How does a small protein grip a surface where greasy side chains, exposed backbone and charges of both signs lie close together? That is the problem posed by this largely helical site on a DUF4054 domain-containing protein from Aquitalea. A binder has to cover nonpolar atoms without leaving nearby polar groups stripped of water and short of partners.

Target sequence: MNKPLNTNLALRRTVDHYALRAHLVLDTARHQAMTINQAGELDCYLETAWQGACRAFKSPPVKLGQAKATMITLLGQCYTESDTMIVTEDQWHALREGVNCADGVWLRLPAGMLLATM

Starting minibinder, 91 residues: NLIRMGLRKLKNDPEFRGYKEAFIEFLEEVLKSGKKLSKKELKKIAEKILKKKEEKNGIDEKIYKFLLNMMVHMGVEVQKNPSILEKLRKV

A model of the two together, with the target as the first chain:
Amino acid sequence: MNKPLNTNLALRRTVDHYALRAHLVLDTARHQAMTINQAGELDCYLETAWQGACRAFKSPPVKLGQAKATMITLLGQCYTESDTMIVTEDQWHALREGVNCADGVWLRLPAGMLLATM
Amino acid sequence: NLIRMGLRKLKNDPEFRGYKEAFIEFLEEVLKSGKKLSKKELKKIAEKILKKKEEKNGIDEKIYKFLLNMMVHMGVEVQKNPSILEKLRKV
């Protein structure tokens, strides 16, 4: 690691921010309160991890791919005036397992690399 | 942000990259109307465009529902911020 401490700290703060947001969204999904915009935030967290894993690993985590597929289903559910989404117990577990996989990817790969894929 | 997520999928995701031009056609139609379109009107325009694509190549049901929903949301937002279309053209 050749960057100054301030630059590295700024990257760590950014990574911590995205992880915190993803887990907050996961909690709102558990309570049937996830908005479409929050679902977009969660998808970006998963997608960034997926992109990083595809570049760094021969086989990206299966549960991360399953969470991405769950997000497509959720985001394609009926167009309603309601801003909130219905998330089944099975869907929530798939998202939770995917977020846990994503956390591992974000911790193992360079933050600058991951943020560049965003 | 839902719009950023959609643009990213149209840029990078193999399942969605093929729909970039359909989204451009949709947003151009929305802006060409010269009036504020309701979600129902936006949906009708999006269905017309996606039906042409479906007839030529078929579209998986889950993907179709996602594309339709995303088009409607982008249609609402492009009426507020036309720069979304320019961002999409650069994708």
């Amino acid at each position: 690691m050749n960057k100054p401490l301030n630059t590295n700290l700024a990257l760590r703060r950014t990574v911590d921010h995205y992880a915190l947001r993803a887990h907050l969204v996961l909690d709102t999904a558990r309570h049937q309160a996830m908005t479409i915009n929050q679902a977009g935030e969660l998808d970006c967290y998963l997608e960034t991890a997926w992109q990083g894993a595809c570049r760094a690993f021969k086989s990206p985590p299966v549960k991360l791919g399953q969470a991405k597929a769950t997000m497509i289903t959720l985001l394609g559910q009926c167009y309603t005036e309601s801003d909130t989404m219905i998330v089944t117990e099975d869907q929530w577990h798939a998202l939770r397992e995917g977020v846990n996989c994503a956390d591992g990817v974000w911790l193992r790969l360079p933050a600058g690399m991951l943020l560049a894929t965003m | 942000n839902l719009i950023r997520m959609g643009l990213r999928k149209l840029k990078n995701d193999p399942e969605f990259r093929g729909y970039k031009e359909a989204f451009i056609e949709f947003l151009e139609e929305v802006l060409k109307s010269g009036k504020k379109l309701s979600k129902k009107e936006l949906k009708k325009i999006a269905e017309k465009i996606l039906k042409k694509k479906e007839e030529k190549n078929g579209i998986d049901e889950k993907i179709y529902k996602f594309l339709l929903n995303m088009m409607v949301h982008m249609g609402v937002e492009v009426q507020k911020n036309p720069s979304i279309l320019e961002k999409l053209r650069k994708v």

Nothing here is measured in an experiment; structures and binding effects alike are computed predictions. Each mutant is made from the best design so far and compared with it. Target residues are identified as such, and all others belong to the binder.

Does K9->Y bring about stronger predicted binding than that of the starting design?

Result: No, predicted binding weakens. K9, in helix 1, forms salt bridges with target D43 and E47 and rests against target I72. Tyrosine still touches both acids and hydrogen-bonds to target D43, but it carries no charge. The lysine's attraction to the acids probably outweighs any repulsion from nearby target K68.

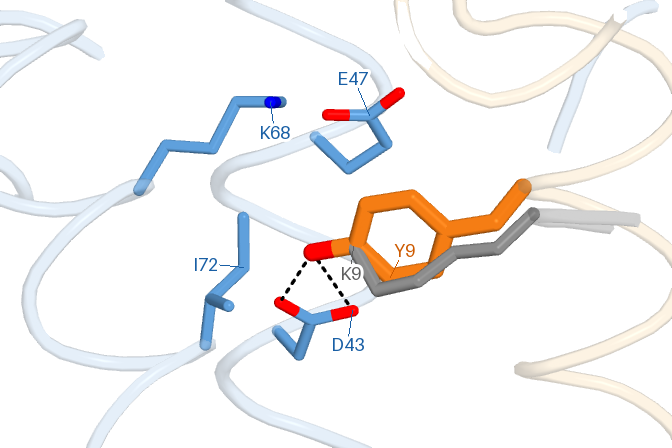
K9->Y beside target D43, E47, K68 and I72, with the old side chain gray, the new one orange and target residues blue. In every panel, a dashed line is a polar contact in that particular model; a bond that most other predictions lack is treated as absent in the text.

Does the N1->T + K65->I + L68->I mutant represent an improvement in modelled binding?

Result: No, it is a predicted regression. T1 settles against target N37, but in helix 4, position 65 loses its contact with target G76, and position 68 has no steady partner either way. The hydrogen bond from N69 to the backbone of target L75 also disappears. The blame cannot be assigned to any one replacement.

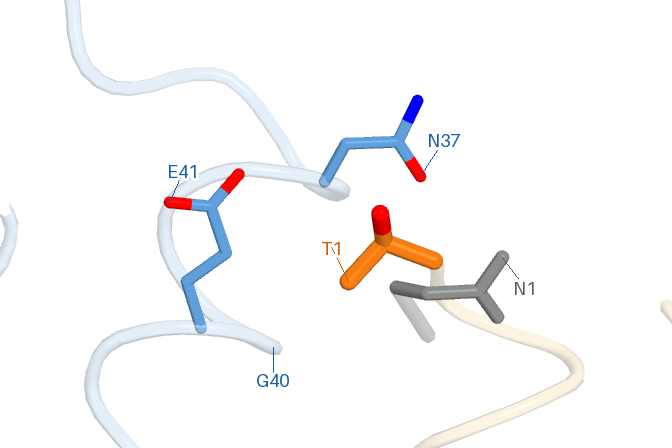
N1->T with target N37, G40 and E41.

Is N1->S + L2->V + R8->L bad news for predicted binding?

Result: No, the prediction is good news, and this becomes the best design so far. In helix 1, R8 hydrogen-bonds to target C44, T48 and T117; leucine trades those bonds for packing against target C44, E47 and T117. V2 keeps the contact with target I36, S1 only grazes the surface, and N12 gains a hydrogen bond to target Q51. Leucine may be cheaper to bury than arginine, though its contribution is not isolated.

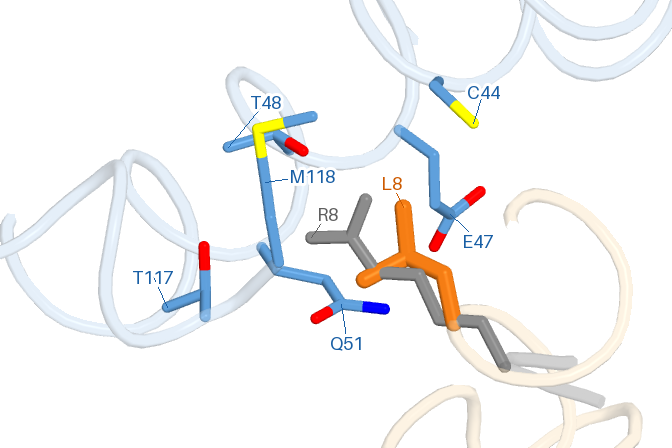
R8->L among target C44, E47, T48, Q51, T117 and M118.

Does P14->E strengthen computed binding over the best design so far?

Result: No, predicted binding is about the same, and P14 stays. Neither proline nor glutamate makes a lasting target contact from this loop position, which probably explains why such a different side chain matters so little.

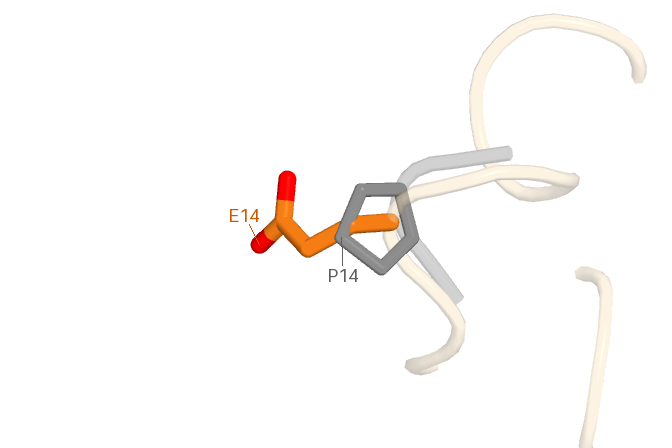
P14->E, with no target residue near enough to draw.

Is the K65->N + M74->F mutant an improvement in predicted binding?

Result: No, it is computed to be neither better nor worse, and it is not kept. Both positions lie in helix 4. Asparagine preserves the lysine's contact with target G76, while neither side chain at 74 engages the target. N69 exchanges a backbone partner, target C78, for target G76, so the interface seems to shift without a net gain.

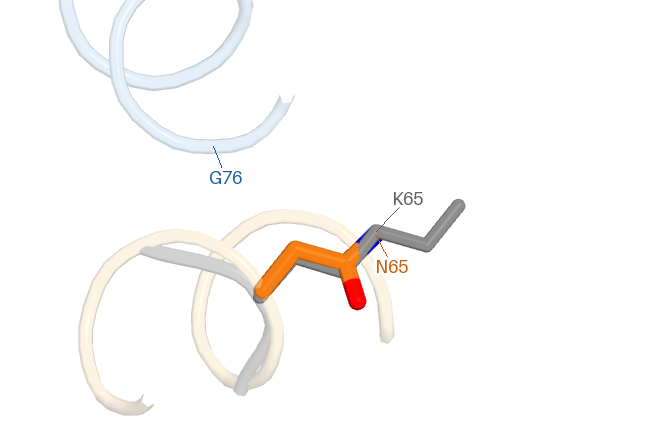
K65->N next to target G76.

Does K39->Q + H73->D spell trouble for modelled binding?

Result: Yes, the prediction is far worse, with no reliable bound arrangement. Beforehand, K39 in helix 3 forms a salt bridge with target D83, and H73 in helix 4 lies against target I36 and D83. Removing a positive charge and adding a negative one beside the same acid plausibly turns attraction into repulsion, but the two effects cannot be separated.

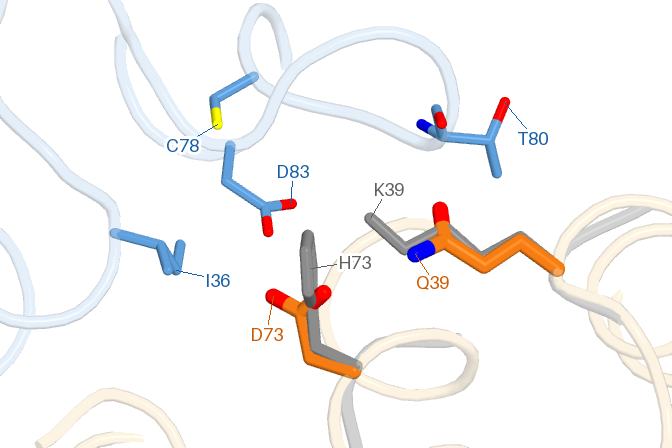
K39->Q + H73->D laid onto the earlier design's pose, with target I36, C78, T80 and D83.

Does K43->Y + N69->Y lead to tighter predicted binding?

Result: No, predicted binding weakens greatly. Position 43, in helix 3, only brushes the target before and after. N69 hydrogen-bonds to the backbone of target L75 and C78, whereas Y69 leans on target I36 and C78. N12 also loses its bond to target Q51. The rings may be awkward to accommodate, although neither is tested alone.

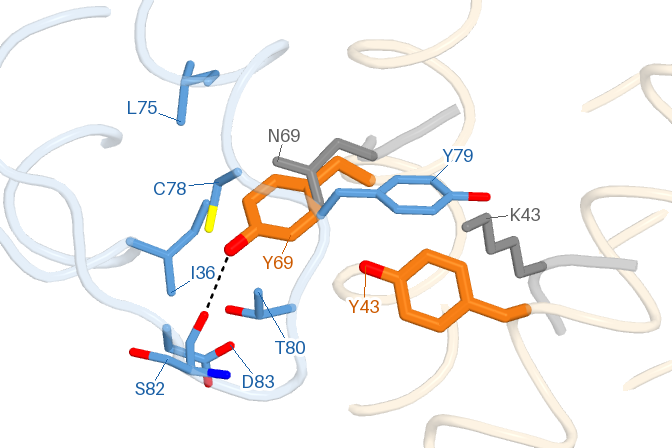
K43->Y + N69->Y near target I36, L75, C78, Y79 and T80.

Does the V2->F + L8->H + F66->L mutant improve computed binding?

Result: No, the prediction is a step backward. F2 reaches target L75 as well as I36, and L66 retains the phenylalanine's partners, target I72 and L75. H8 makes hydrogen bonds to target T48 and T117, but both position 8 and R4 lose touch with target C44. New contacts need not repay what a combination gives up.

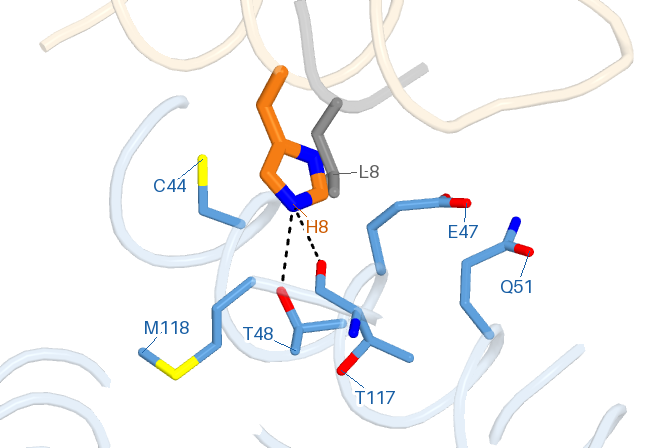
L8->H among target C44, E47, T48, Q51, T117 and M118.

Is D13->E bad news for the binder's expected affinity?

Result: Yes, expected affinity falls. Either acid at this loop position forms a salt bridge with target K68 while sitting near the like charge of target E47. The longer glutamate also presses against target E47, which may increase repulsion, and the bond from N12 to target Q51 is lost.

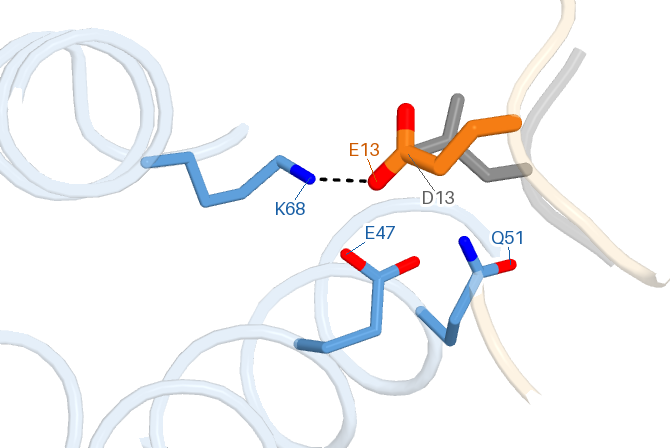
D13->E with target E47, Q51 and K68.

Does F66->L on its own bring about stronger modelled binding?

Result: No, modelled binding is much weaker. Leucine still meets target I72 and L75 from helix 4, but F16 loses its contact with target I72, and N12 its bond to target Q51. The broader aromatic ring probably fills this nonpolar patch better. The drop is larger than with V2->F + L8->H present, suggesting that those replacements partly compensate.

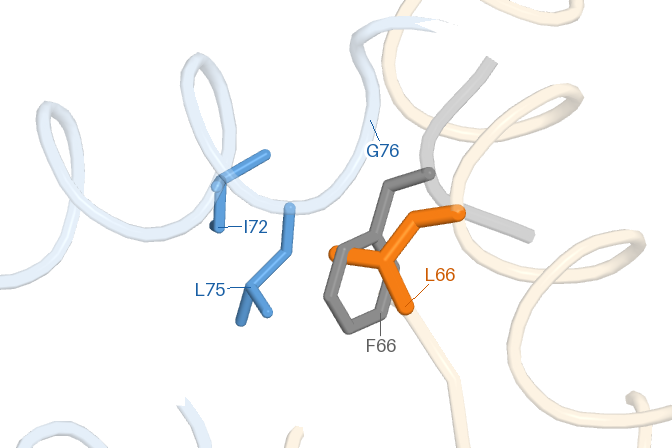
F66->L beside target I72, L75 and G76.

Does the N69->V mutant represent an advance in predicted binding?

Result: Yes, it is a predicted improvement, and V69 is carried forward. The asparagine's hydrogen bonds to the target backbone give way to close packing against target G76, C78 and Y79. K43 gains a hydrogen bond to the backbone of target Y79, and K65 now rests on that residue. A compact nonpolar side chain seems to suit this spot, perhaps because the amide's bonds barely repay the cost of shedding water.

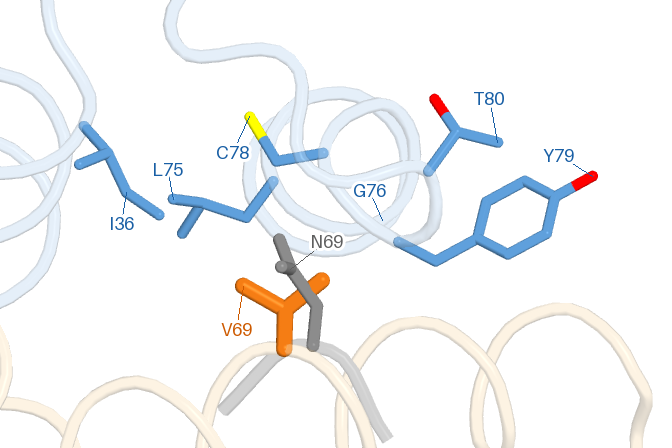
N69->V with target L75, G76, C78 and Y79.

Is K43->L harmful to computed binding?

Result: Yes, computed binding suffers. In the best design so far, K43 hydrogen-bonds to the backbone of target Y79. Leucine has no side-chain donor and only skims that residue. With no other contact changing, the missing bond is the likeliest cause.

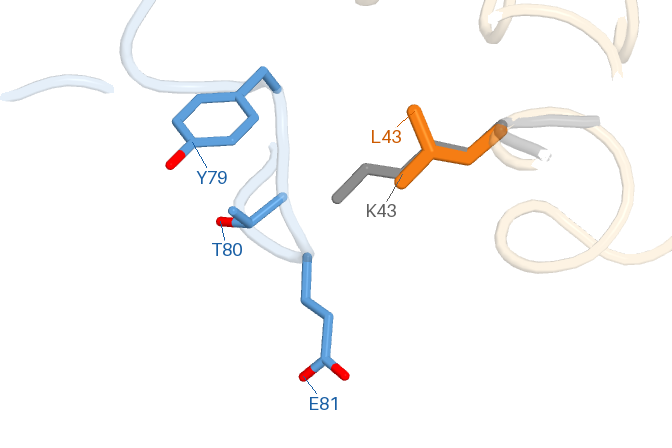
K43->L near target Y79, T80 and E81.

Does K65->I alone produce stronger predicted binding?

Result: No, predicted binding weakens sharply. Isoleucine touches target G76 and Y79 just as lysine does, so the contacts do not explain the loss. Asparagine is tolerated here in an earlier combination, while both isoleucine mutants fare worse, which hints at a preference for polarity or against branching close to the backbone.

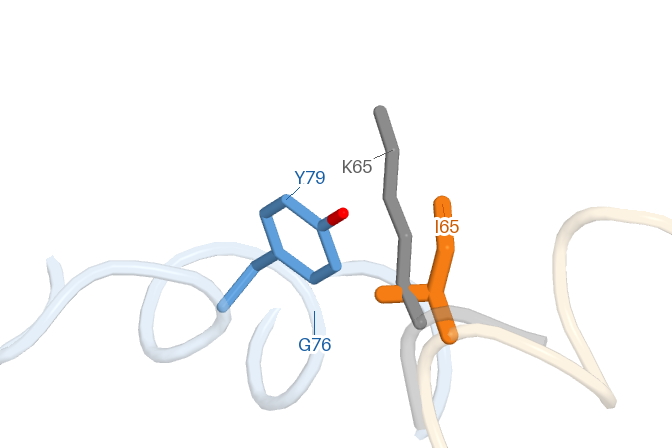
K65->I beside target G76 and Y79.

Is the V2->E + K62->V + V69->A mutant an improvement in modelled binding?

Result: No, it is a severe predicted regression, and the binder cannot be placed with confidence. Glutamate brings charge to where V2 meets the nonpolar target I36, and alanine shrinks the side chain covering target G76, C78 and Y79. K62, in helix 4, has only glancing contact beforehand. Lost nonpolar packing is a reasonable but unproven explanation.

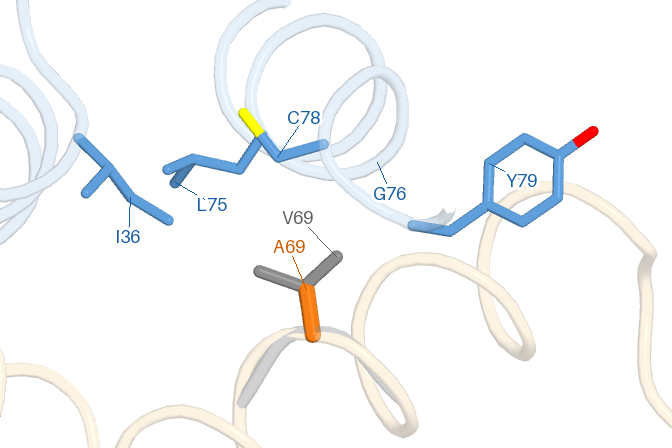
V69->A laid onto the earlier design's pose, with target G76, C78 and Y79.

Would D13->Q + K43->I be bad news for predicted binding?

Result: Yes, the prediction is very bad news. Q13 lies against target E47 but cannot keep the salt bridge with target K68, and I43 cannot keep the hydrogen bond to the backbone of target Y79. Relief from the like charge of target E47 apparently fails to offset these losses, whose separate costs are unknown.

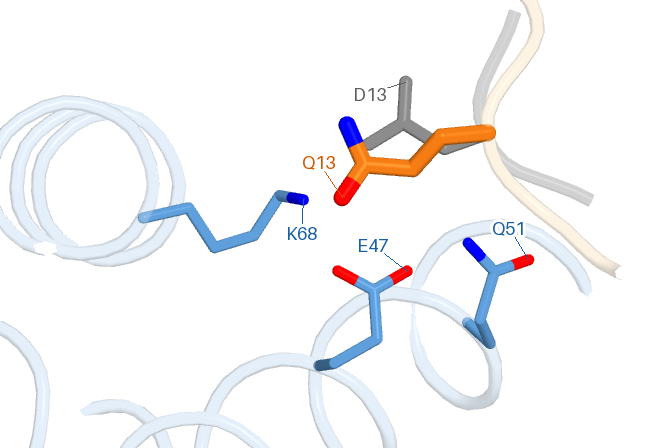
D13->Q with target E47, Q51 and K68.

Does K62->D + H73->Y bring about stronger computed binding?

Result: Yes, stronger binding is predicted, and both replacements are kept. Where K62 hardly reaches the target, D62 hydrogen-bonds to target T73. Y73 maintains the histidine's contact with target I36 and adds hydrogen bonds to target D83 and the backbone of target S82. Tyrosine seems suited to this boundary, offering a ring to the nonpolar side and a hydroxyl to the loop, though either replacement could supply the gain.

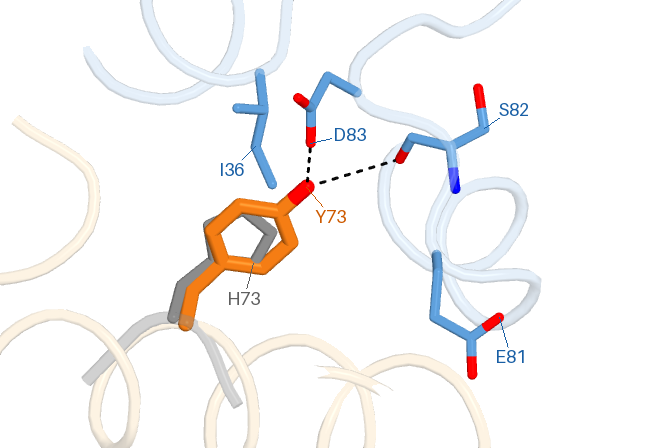
H73->Y among target I36, E81, S82 and D83.

Does the R4->W + K39->Y mutant represent an improvement in predicted binding?

Result: No, it is a large predicted regression, with no trustworthy model of the complex. Beforehand, R4 in helix 1 lies along target C44 and M118, while K39 touches target E81 and pairs with the charge of target D83. The aromatic replacements add bulk and remove positive charge. Both mutants lacking K39 fare very poorly, which suggests that its salt bridge matters, but each carries a second replacement.

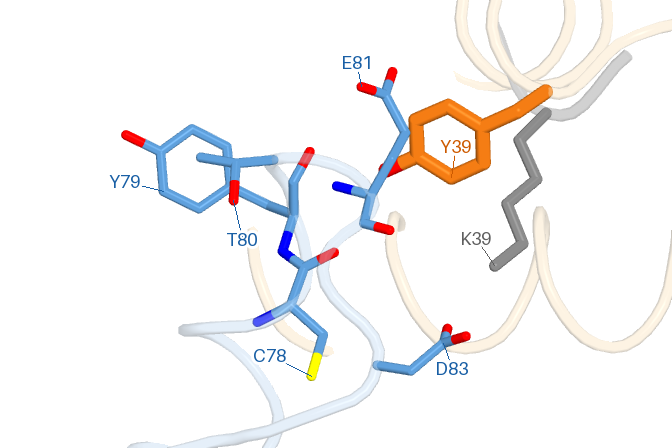
K39->Y laid onto the earlier design's pose, with target T80, E81 and D83.

Is V2->K + L8->A + K9->A bad news for modelled binding?

Result: Yes, modelled binding is far poorer, and no dependable placement emerges. Lysine puts a charge where V2 meets target I36. The alanines remove the leucine that covers target C44, E47 and T117 and the lysine that pairs with target D43 and E47. Helix 1 probably loses nonpolar and electrostatic support together.

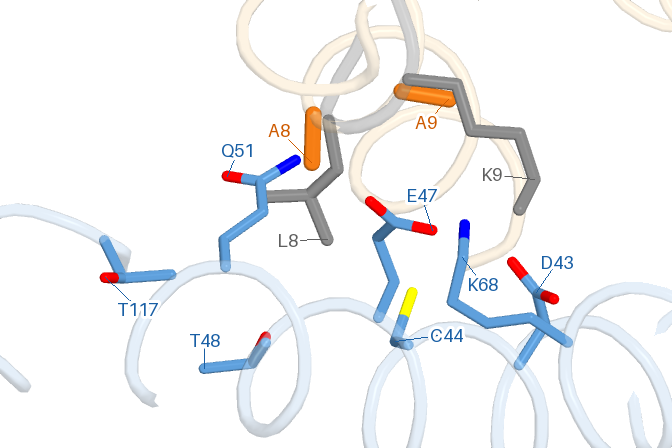
L8->A + K9->A laid onto the earlier design's pose, with target D43, C44, E47 and T117.

The best design overall carries N1->S + L2->V + R8->L + K62->D + N69->V + H73->Y. It is predicted to bind far better than the starting design, and its interface is modelled with confidence.

Final sequence: SVIRMGLLKLKNDPEFRGYKEAFIEFLEEVLKSGKKLSKKELKKIAEKILKKKEEKNGIDEDIYKFLLVMMVYMGVEVQKNPSILEKLRKV

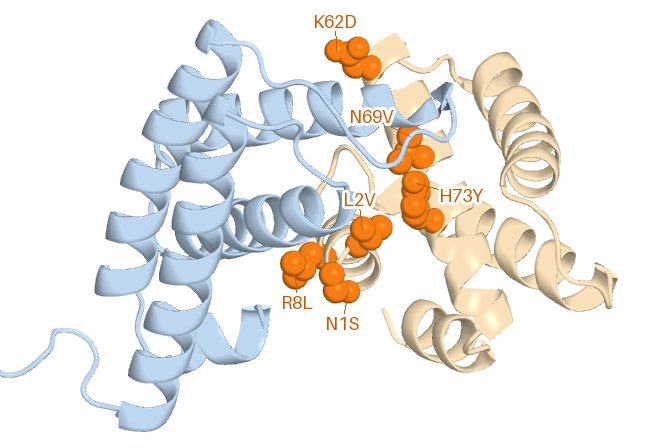
The whole final complex, with the target pale blue, the binder pale orange and side chains that differ from the start as orange spheres.

What, then, does this target want from a binder? The predictions favor well-fitted nonpolar side chains on helices 1 and 4: V2 against target I36, M5 against target G40, D43 and L75, and L8 against target C44, E47 and T117. Single replacements give the clearest support to an aromatic F66 over target I72 and L75 and a compact V69 against target G76, C78 and Y79.

Around that core, the predictions favor polar groups of the proper charge and reach. These are a positive K9 for target D43 and E47, a short acid at 13 for target K68, a donor at 43 for the backbone of target Y79, and lysine over isoleucine at 65. With evidence only from combinations, they also favor K39 near target D83, D62 beside target T73, and Y73 spanning target I36, S82 and D83.

They argue against removing the charge at 9, lengthening the acid at 13, making position 43 nonpolar or trimming F66 to leucine. More tentatively, they discourage a charge at 2, an acid at 73, and either a very bulky or a very small side chain at 69. Hydrogen bonds alone are a poor guide here: predicted binding falls when one is lost at 43, yet rises when those at 69 are traded for nonpolar packing.